# Tuning a nanobody against a winged helix regulator

The target is a bacterial winged helix family transcriptional regulator.

Target sequence: MKKIGIVIREIFPGLEIHLKEQTVYKDGIQIPFSHYEFFTLYYVAKHPGWVFTKKQIYEAVWKQPAENCEAVVTNTISHIRKKLDQENPKDGYIKTVVNSGYKFEA

Starting nanobody, numbered sequentially along the chain: QVQLVETGGGLVQPGGSLKLSCAASGSISSFNLMGWYRQAPGKQRELVATMWINGLASSEDSVKGRFTISRDNAKNTVYLQMNSLKPEDTAVYYCNALSFGGDFGNYWGQGTQVTVSS

Folding the sequences together gives this model.
């Protein structure tokens, strides 16, 4: 696995993102993610602290020009937050940066 | 079937420049993320630079300012412009491409040798 040269796992406090298996563990418990939920999380988590617009996320993950994409990205982020931070979705791994977008903070 | 072919490696003197190319062919028309890794003799393969399909690029600190990654998405090709080359840049350089489409795909080229030596 390490011979492939890509970080197969992104590991943060309480969160593991396993690229090969496309699986997410929260506090040791596997949480089911849909395809776009997983790769949206992977995209932002690969660049911790960076601020991404909804358009940047959409284009990177969906591989399409970002037209009328805001609801799709907002819903995807909302689902991720609910799965990872059920008690405090706003104060979890993915932060909203007002008027700018989203960032990942572990 | 996807194939990645690296070209542009070779022997160069310290301070010189090279431009690597990696062309992807096969059944996948676009990749979410493409990048370059390198492996020097006796060392682990390490990330050099990546670029997302939306143009977001990042590179390791050791090559920042000297190496520039770019992509031509229409050709499914990623490039690495390497300037101010040093002996420690000597390695086999590998192309990598990830697709998040219907089937997840993680593809590697066979590598191209870069040697920086007097």
């Amino acid at each position: 696995m390490k011979k492939i040269g890509i970080v197969i796992r992104e590991i943060f406090p309480g969160l593991e993102i396993h690229l090969k298996e496309q699986t997410v563990y929260k506090d040791g418990i596997q949480i089911p993610f849909s395809h776009y939920e997983f790769f949206t999380l992977y995209y932002v988590a690969k660049h911790p602290g960076w601020v991404f617009t909804k358009k940047q996320i959409y284009e990177a993950v969906w591989k399409q020009p970002a037209e009328n994409c805001e609801a799709v990205v907002t819903n995807t982020i909302s689902h991720i937050r609910k799965k990872l931070d059920q008690e405090n979705p706003k104060d979890g791994y993915i932060k909203t940066v007002v008027n700018s977008g989203y960032k990942f903070e572990a | 079937q996807v194939q990645l072919v690296e070209t542009g490696g070779g022997l160069v003197q310290p301070g010189g420049s090279l431009k690597l190319s990696c062309a992807a062919s096969g059944s996948i028309s676009s990749f979410n993320l493409m990048g370059w890794y390198r492996q020097a003799p006796g060392k682990q393969r390490e990330l050099v630079a990546t670029m997302w399909i939306n143009g977001l690029a990042s590179s390791e600190d050791s090559v920042k300012g000297r190496f520039t990654i770019s992509r031509d998405n229409a050709k499914n090709t990623v490039y690495l412009q390497m300037n101010s080359l040093k002996p420690e840049d000597t390695a086999v350089y590998y192309c990598n491409a990830l697709s998040f489409g219907g089937d997840f795909g993680n593809y590697w080229g066979q590598g191209t040798q870069v040697t920086v030596s007097s």

Every structure and outcome here comes from computational prediction, and none is measured.

## CDR1 and the CDR2 loop

The first mutant combines N32W in CDR1 with N96Y in CDR3, and it is predicted to perform far worse than the starting design, our baseline. Binder N32 hydrogen-bonds to the backbone of target A60 and V61 and rests against K63, while binder N96 has no stable contact. The mutant has no reliable pose. Tryptophan probably cannot reproduce the small amide's bonds, though Y96 could also disturb the loop.

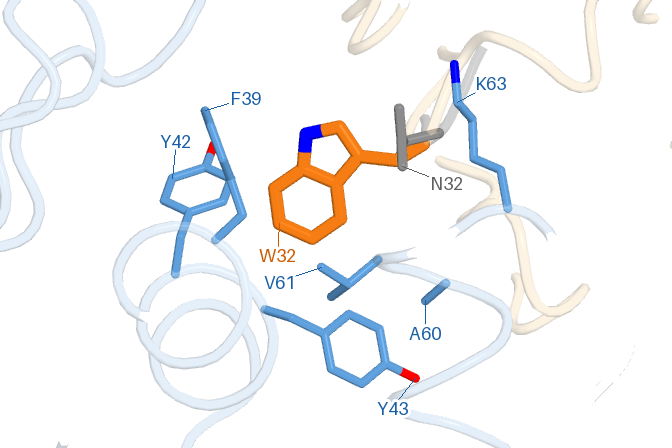
N32W overlaid on the baseline pose near target A60, V61 and K63, with the old side chain gray, the new one orange and target residues blue. Here and below, any dashes link polar atoms that lie close in one sampled model; the discussion ignores those that don't recur across predictions.

Compared with the baseline, the binder carrying W52N, I53E and L98F shows a large predicted loss of affinity. In CDR2, W52 lies against target Y42, Y43 and A60 and hydrogen-bonds to H47. Binder I53 covers target A60 and K63, while L98 in CDR3 only grazes the surface. The mutant cannot be placed confidently, plausibly because two polar residues replace much of CDR2's hydrophobic face.

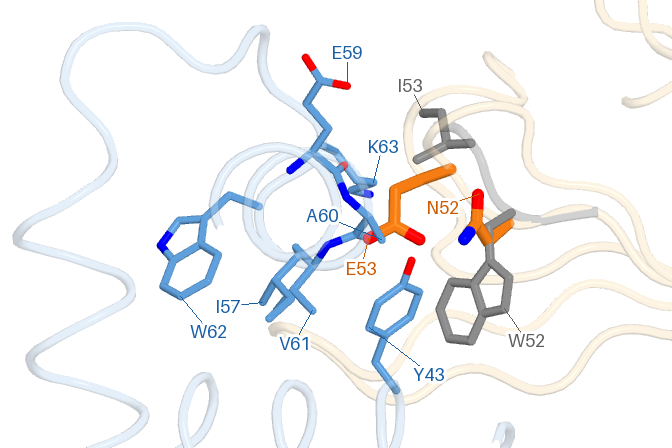
W52N and I53E overlaid on the baseline pose, beside target Y43, A60 and K63.

W52V with N54H comes out far worse than the baseline in the prediction. Binder N54 normally hydrogen-bonds to target Y43 and the backbone of Q56. With no dependable pose, I can only infer the cause: valine is too short to span the tryptophan's patch, and histidine presents its donor and acceptor differently from asparagine.

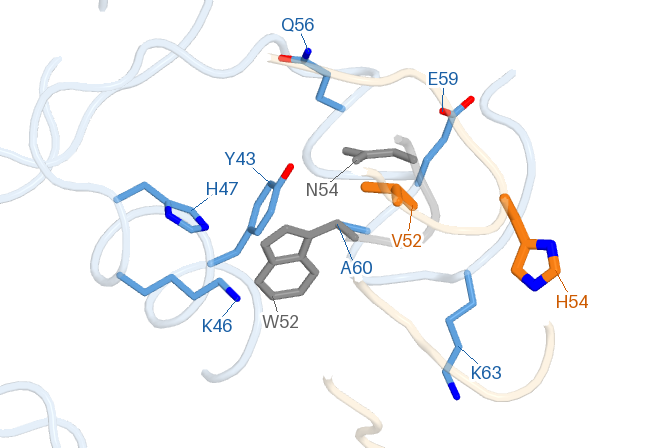
W52V and N54H with target Y43, H47, Q56 and A60.

For L56T, S58L and L98I, the computed verdict is an improved binder. In CDR2, T56 keeps leucine's contacts with target Y43, W50 and F52, adds H47, and hydrogen-bonds to Y43. Threonine offers both a methyl and a hydroxyl, which seems to suit these partly polar rings. Binder L58 now leans on target K46, while binder L33 loses that contact, and I98 only skims target L19. All three swaps enter the baseline.

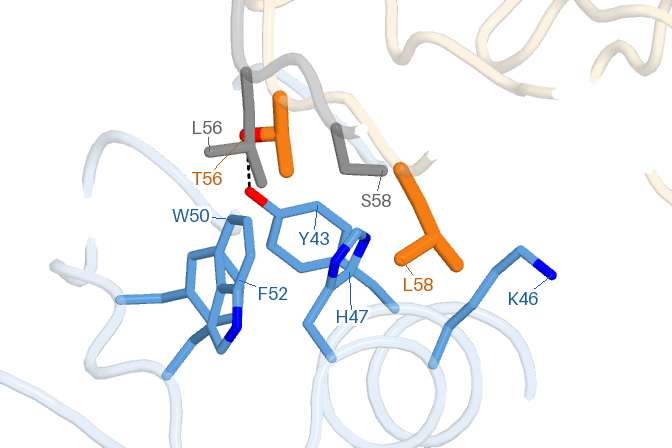
L56T and S58L among target Y43, K46, H47, W50 and F52.

## The base of CDR2 and the flanks of CDR3

Against the target, the T50D and F104V mutant is predicted to perform far better than the baseline. Binder T50 hardly reaches target K46, whereas D50 forms a salt bridge with it, and binder W52 now packs against the same lysine. In CDR3, V104 sits on target H35 instead of Q22 and F39, where the phenylalanine lay. The charge pair is the tempting explanation, but this mutant does not separate the two swaps. Both are carried forward.

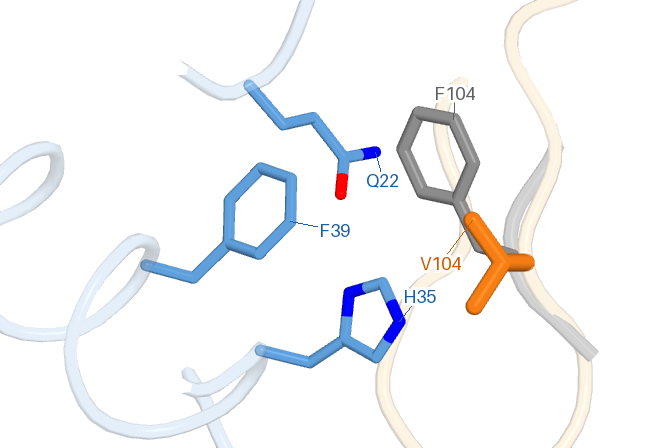
F104V with target Q22, H35 and F39.

Relative to this new baseline, D50Y with I53P brings a steep drop in expected affinity. No convincing pose emerges. Tyrosine removes the charge that pairs with target K46 and needs much more room. Proline replaces the isoleucine lying on target A60 and K63, and its restricted backbone may distort CDR2 right beside binder W52.

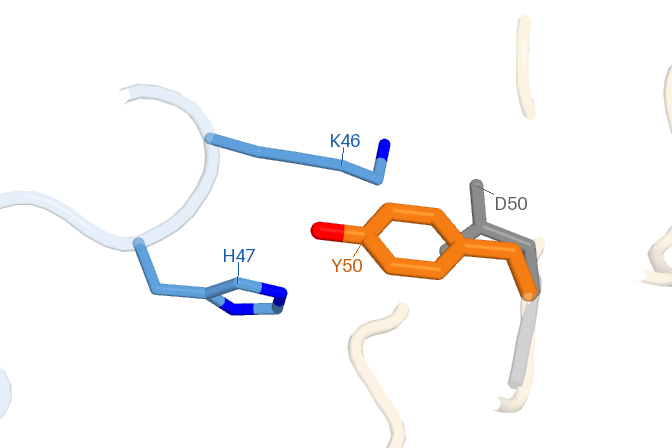
D50Y overlaid on the baseline pose, next to target K46 and H47.

I98F with S99Q is modelled as worse than the baseline. Binder F98 retains the contact with target L19 and also reaches F39. However, Q99 merely brushes target K63, where serine made a hydrogen bond, and binder W52 loses its bond to target H47. The extra aromatic contact apparently does not pay for the lost polar ones.

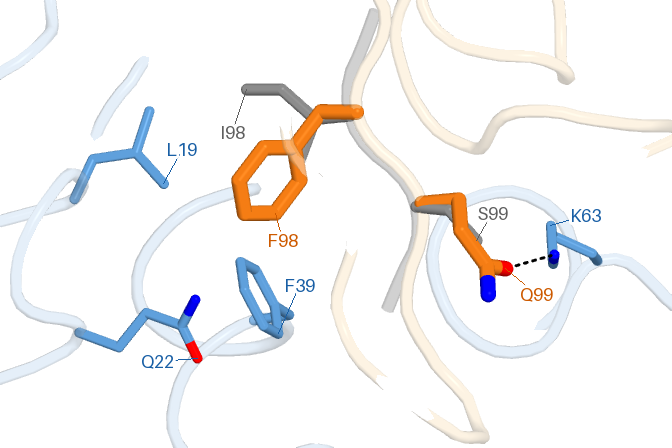
I98F and S99Q with target L19, Q22, F39 and K63.

For L33M, A57W and V104Q, the predicted verdict is a roughly equivalent binder. Binder M33 settles on target Y42 and binder Q104 hydrogen-bonds to target H35, while W57 in CDR2 stays as marginal as the alanine despite its size. Elsewhere, binder W52 loses its bond to target H47, and binder T56 and I98 slip off target W50 and L19, respectively. Gains and losses seem to cancel, and the baseline stays.

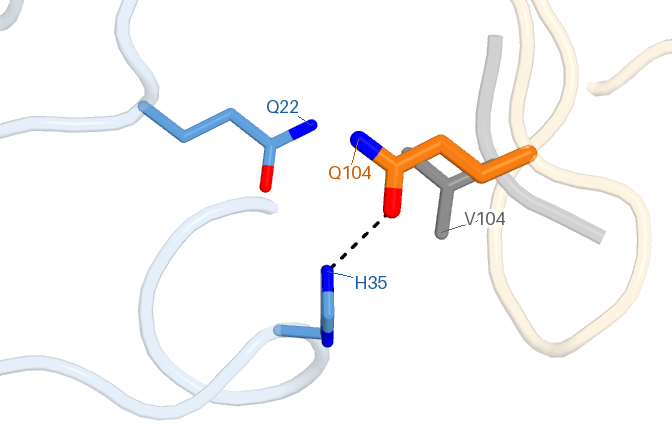
V104Q with target Q22 and H35.

The D50T and S99R mutant is expected to perform far worse than the baseline. It gives up the aspartate paired with target K46 and the serine bonded to target K63, and its position on the target becomes uncertain. An arginine near that second lysine could add charge repulsion to the loss of the salt bridge.

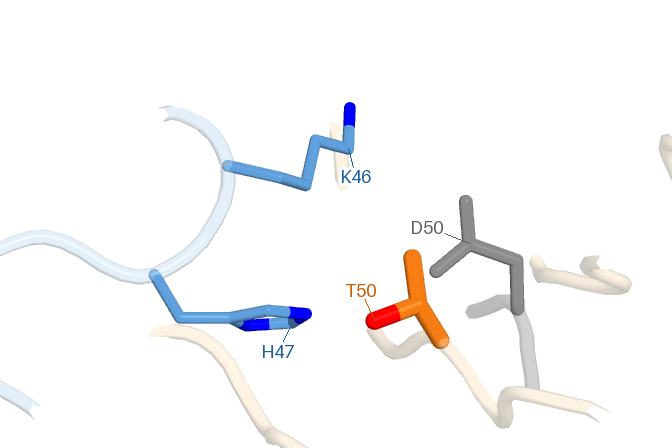
D50T beside target K46 and H47.

## The CDR3 tip and neighbouring loops

Compared with the baseline, the binder carrying W52M and G101K suffers a large loss of modelled affinity. There is no trustworthy pose to inspect. Methionine is hydrophobic, but it lacks the broad ring that covers target Y42, Y43, K46 and A60, and the ring NH that can bond to H47. In CDR3, lysine replaces a glycine at the edge of target Y36, where its length or charge may be unwelcome.

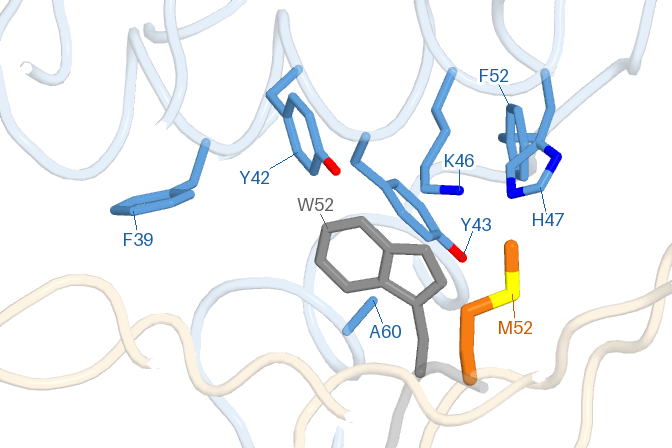
W52M among target Y42, Y43, K46, H47 and A60.

I98L with G101A comes out better than the baseline in the prediction. Binder L98, the starting residue restored, contacts target L19 just as isoleucine does. Binder A101 nestles against target Y36, W62 and K63 and makes a backbone hydrogen bond to K63. Binder F100 also gains a backbone bond to target H35, although V104 leaves that histidine. A methyl group may be just enough to seat the loop, though its effect is not isolated. Both swaps join the baseline.

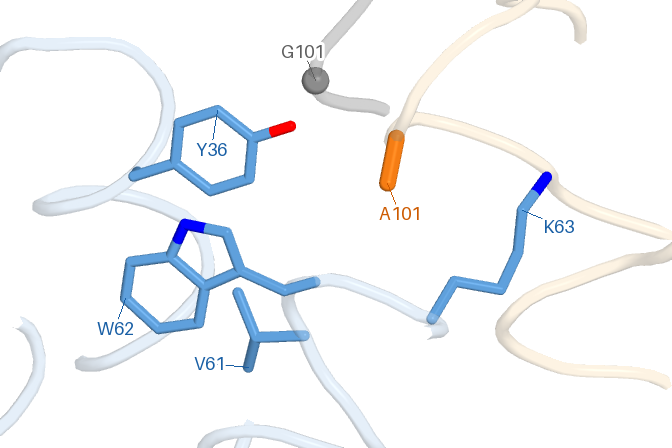
G101A with target Y36, V61, W62 and K63.

For W52F, A57T and L98E, the computed verdict is a severely impaired binder. The mutant finds no well-defined pose. Phenylalanine keeps binder position 52 aromatic, but it is smaller and cannot hydrogen-bond to target H47. Binder E98 puts a charge where leucine met hydrophobic target L19. Either looks a likelier cause than the swap at binder A57, which is barely in the interface.

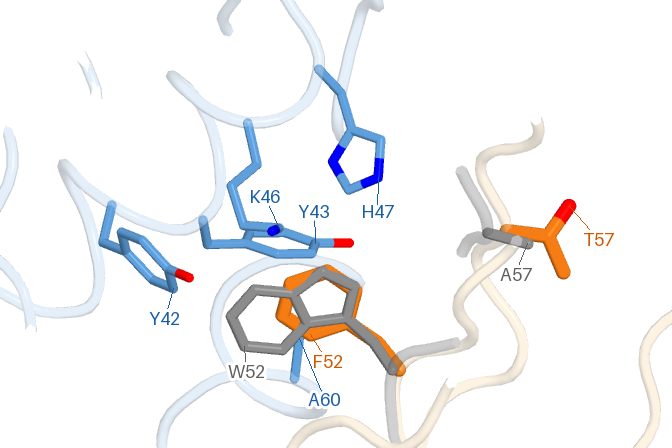
W52F and A57T with target Y42, Y43, K46, H47 and A60.

The L98I and D103F mutant is predicted to perform worse than the baseline. Binder I98 only grazes target L19, and F103 finds no steady partner, whereas aspartate was just within reach of target K63. Looser packing or a lost weak attraction could explain it. Isoleucine at 98 was also part of an earlier improvement, so I would not blame it alone.

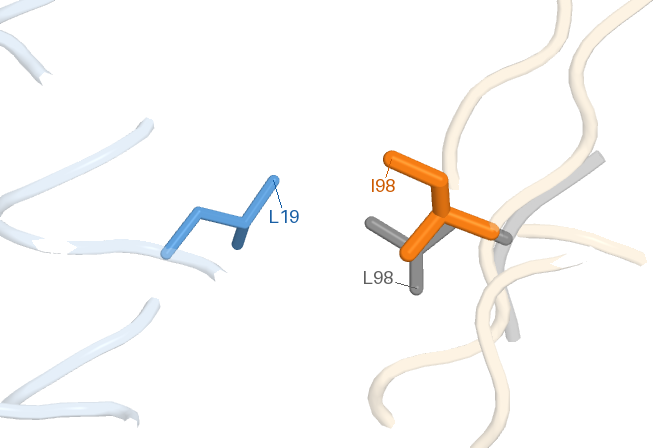
L98I beside target L19.

Relative to the baseline, F31D in CDR1 with G102R in CDR3 shows a sharp fall in predicted affinity. Binder F31 and G102 make only glancing contact, with target K63 and Y36 respectively, and the mutant cannot be positioned reliably. The contacts do not explain this one, although both residues might help their loops hold shape.

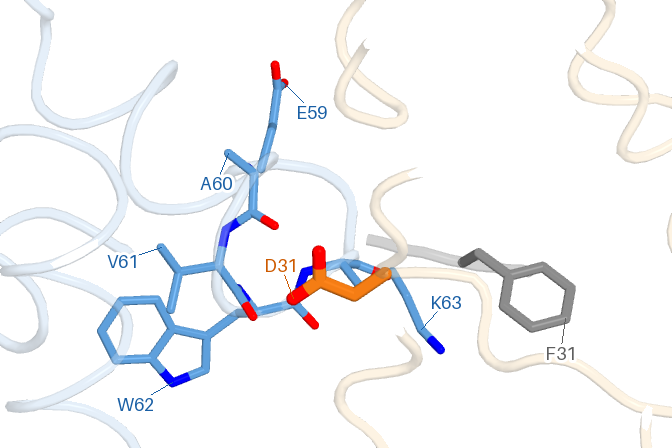
F31D overlaid on the baseline pose, near target E59 through K63.

## Around target K46 and K63

D50T with T56L, which restores two starting residues, is modelled as far worse than the baseline. Binder T50 loses the salt bridge to target K46, and binder W52 comes off that lysine too. Binder L56 still touches target Y43, H47, W50 and F52, but without the hydrogen bond to Y43. With so much packing preserved, the two polar interactions look important, though their shares are unknown.

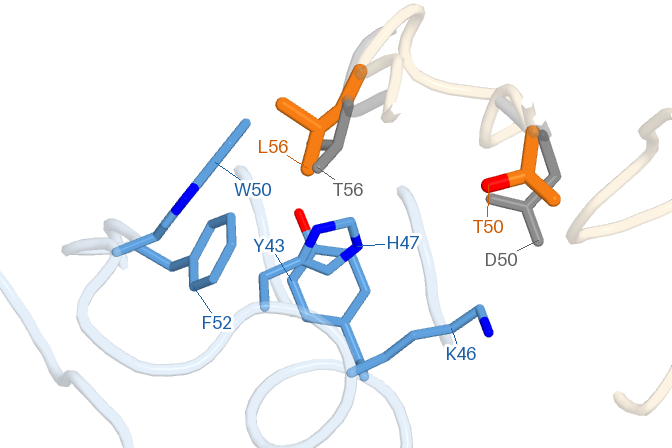
T56L and D50T with target Y43, K46, H47, W50 and F52.

For D50T with A101G, the predicted verdict is a much weaker binder than the baseline. The salt bridge goes again, and binder W52 and L58 both leave target K46, with L58 shifting to target H47. Binder G101 makes a backbone bond to target H35 but gives up alanine's contacts with Y36, W62 and K63. My reading is that D50 helps hold the lysine where its neighbours can pack against it, though the CDR3 swap may share the blame.

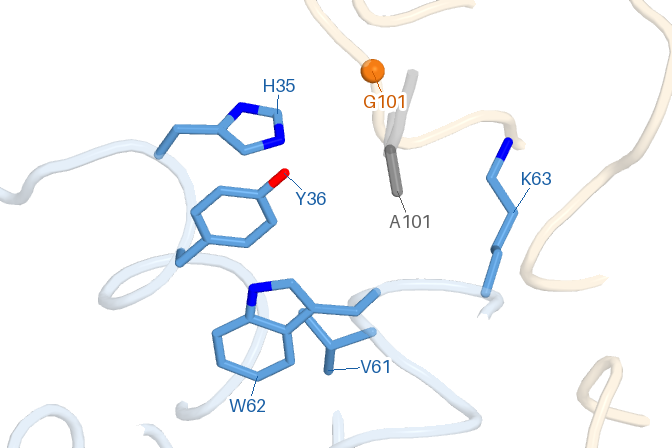
A101G with target H35, Y36, V61, W62 and K63.

The N32L, L98M and A101R mutant is expected to perform far worse than the baseline. No credible pose results. Binder L32 is about the size of asparagine, but its side chain cannot bond to the backbone of target A60 and V61. Binder R101 puts a long cation where a methyl sat against target K63. Both seem harsher changes than offering methionine to target L19.

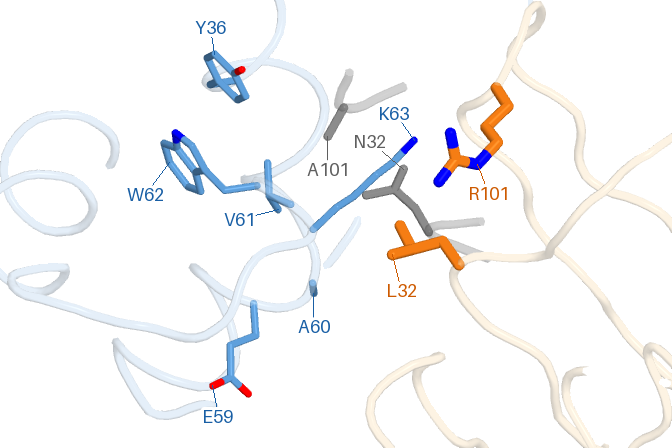
N32L and A101R with target Y36, A60, V61, W62 and K63.

## The interface as a whole

The best design is the baseline established by I98L and G101A. It differs from the start by T50D, L56T, S58L, G101A and F104V, and is predicted to bind far better.

Final sequence: QVQLVETGGGLVQPGGSLKLSCAASGSISSFNLMGWYRQAPGKQRELVADMWINGTALSEDSVKGRFTISRDNAKNTVYLQMNSLKPEDTAVYYCNALSFAGDVGNYWGQGTQVTVSS

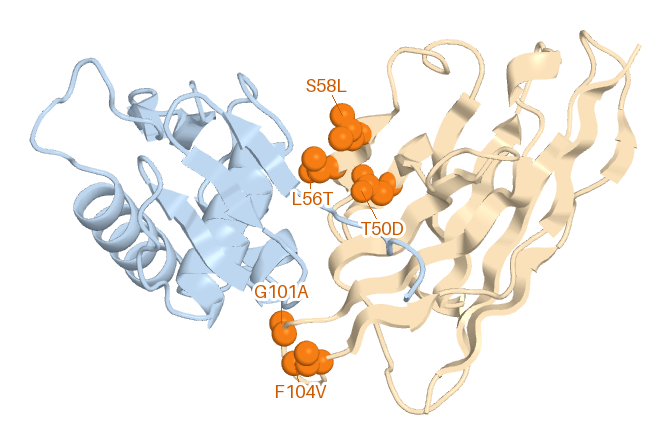
The final complex, with the target pale blue, the binder pale orange and side chains that differ from the start as orange spheres.

The predictions favor a CDR2 built around tryptophan at 52, spread over target Y42, Y43, K46 and A60 and bonded to H47, with aspartate at 50 pairing with target K46 and leucine at 58 alongside. Binder N54 and T56 supply compact hydrogen-bonding groups for target Y43, and binder I53 adds hydrophobic contact with target K63.

In the other loops, they favor small polar residues: binder N32 for the backbone of target A60 and V61, and binder S30 and S99 for target K63. CDR3 does best with leucine at 98 on target L19 and alanine at 101 against target Y36, W62 and K63. Binder F100, never varied here, covers target F39 and V61.

The predictions argue against shrinking binder W52, neutralizing D50, making position 32 hydrophobic, or putting long positive side chains at 99, 101 or 102. Every mutant carries several swaps, so these preferences are inferred from combinations, with the most repeated support for D50 and W52.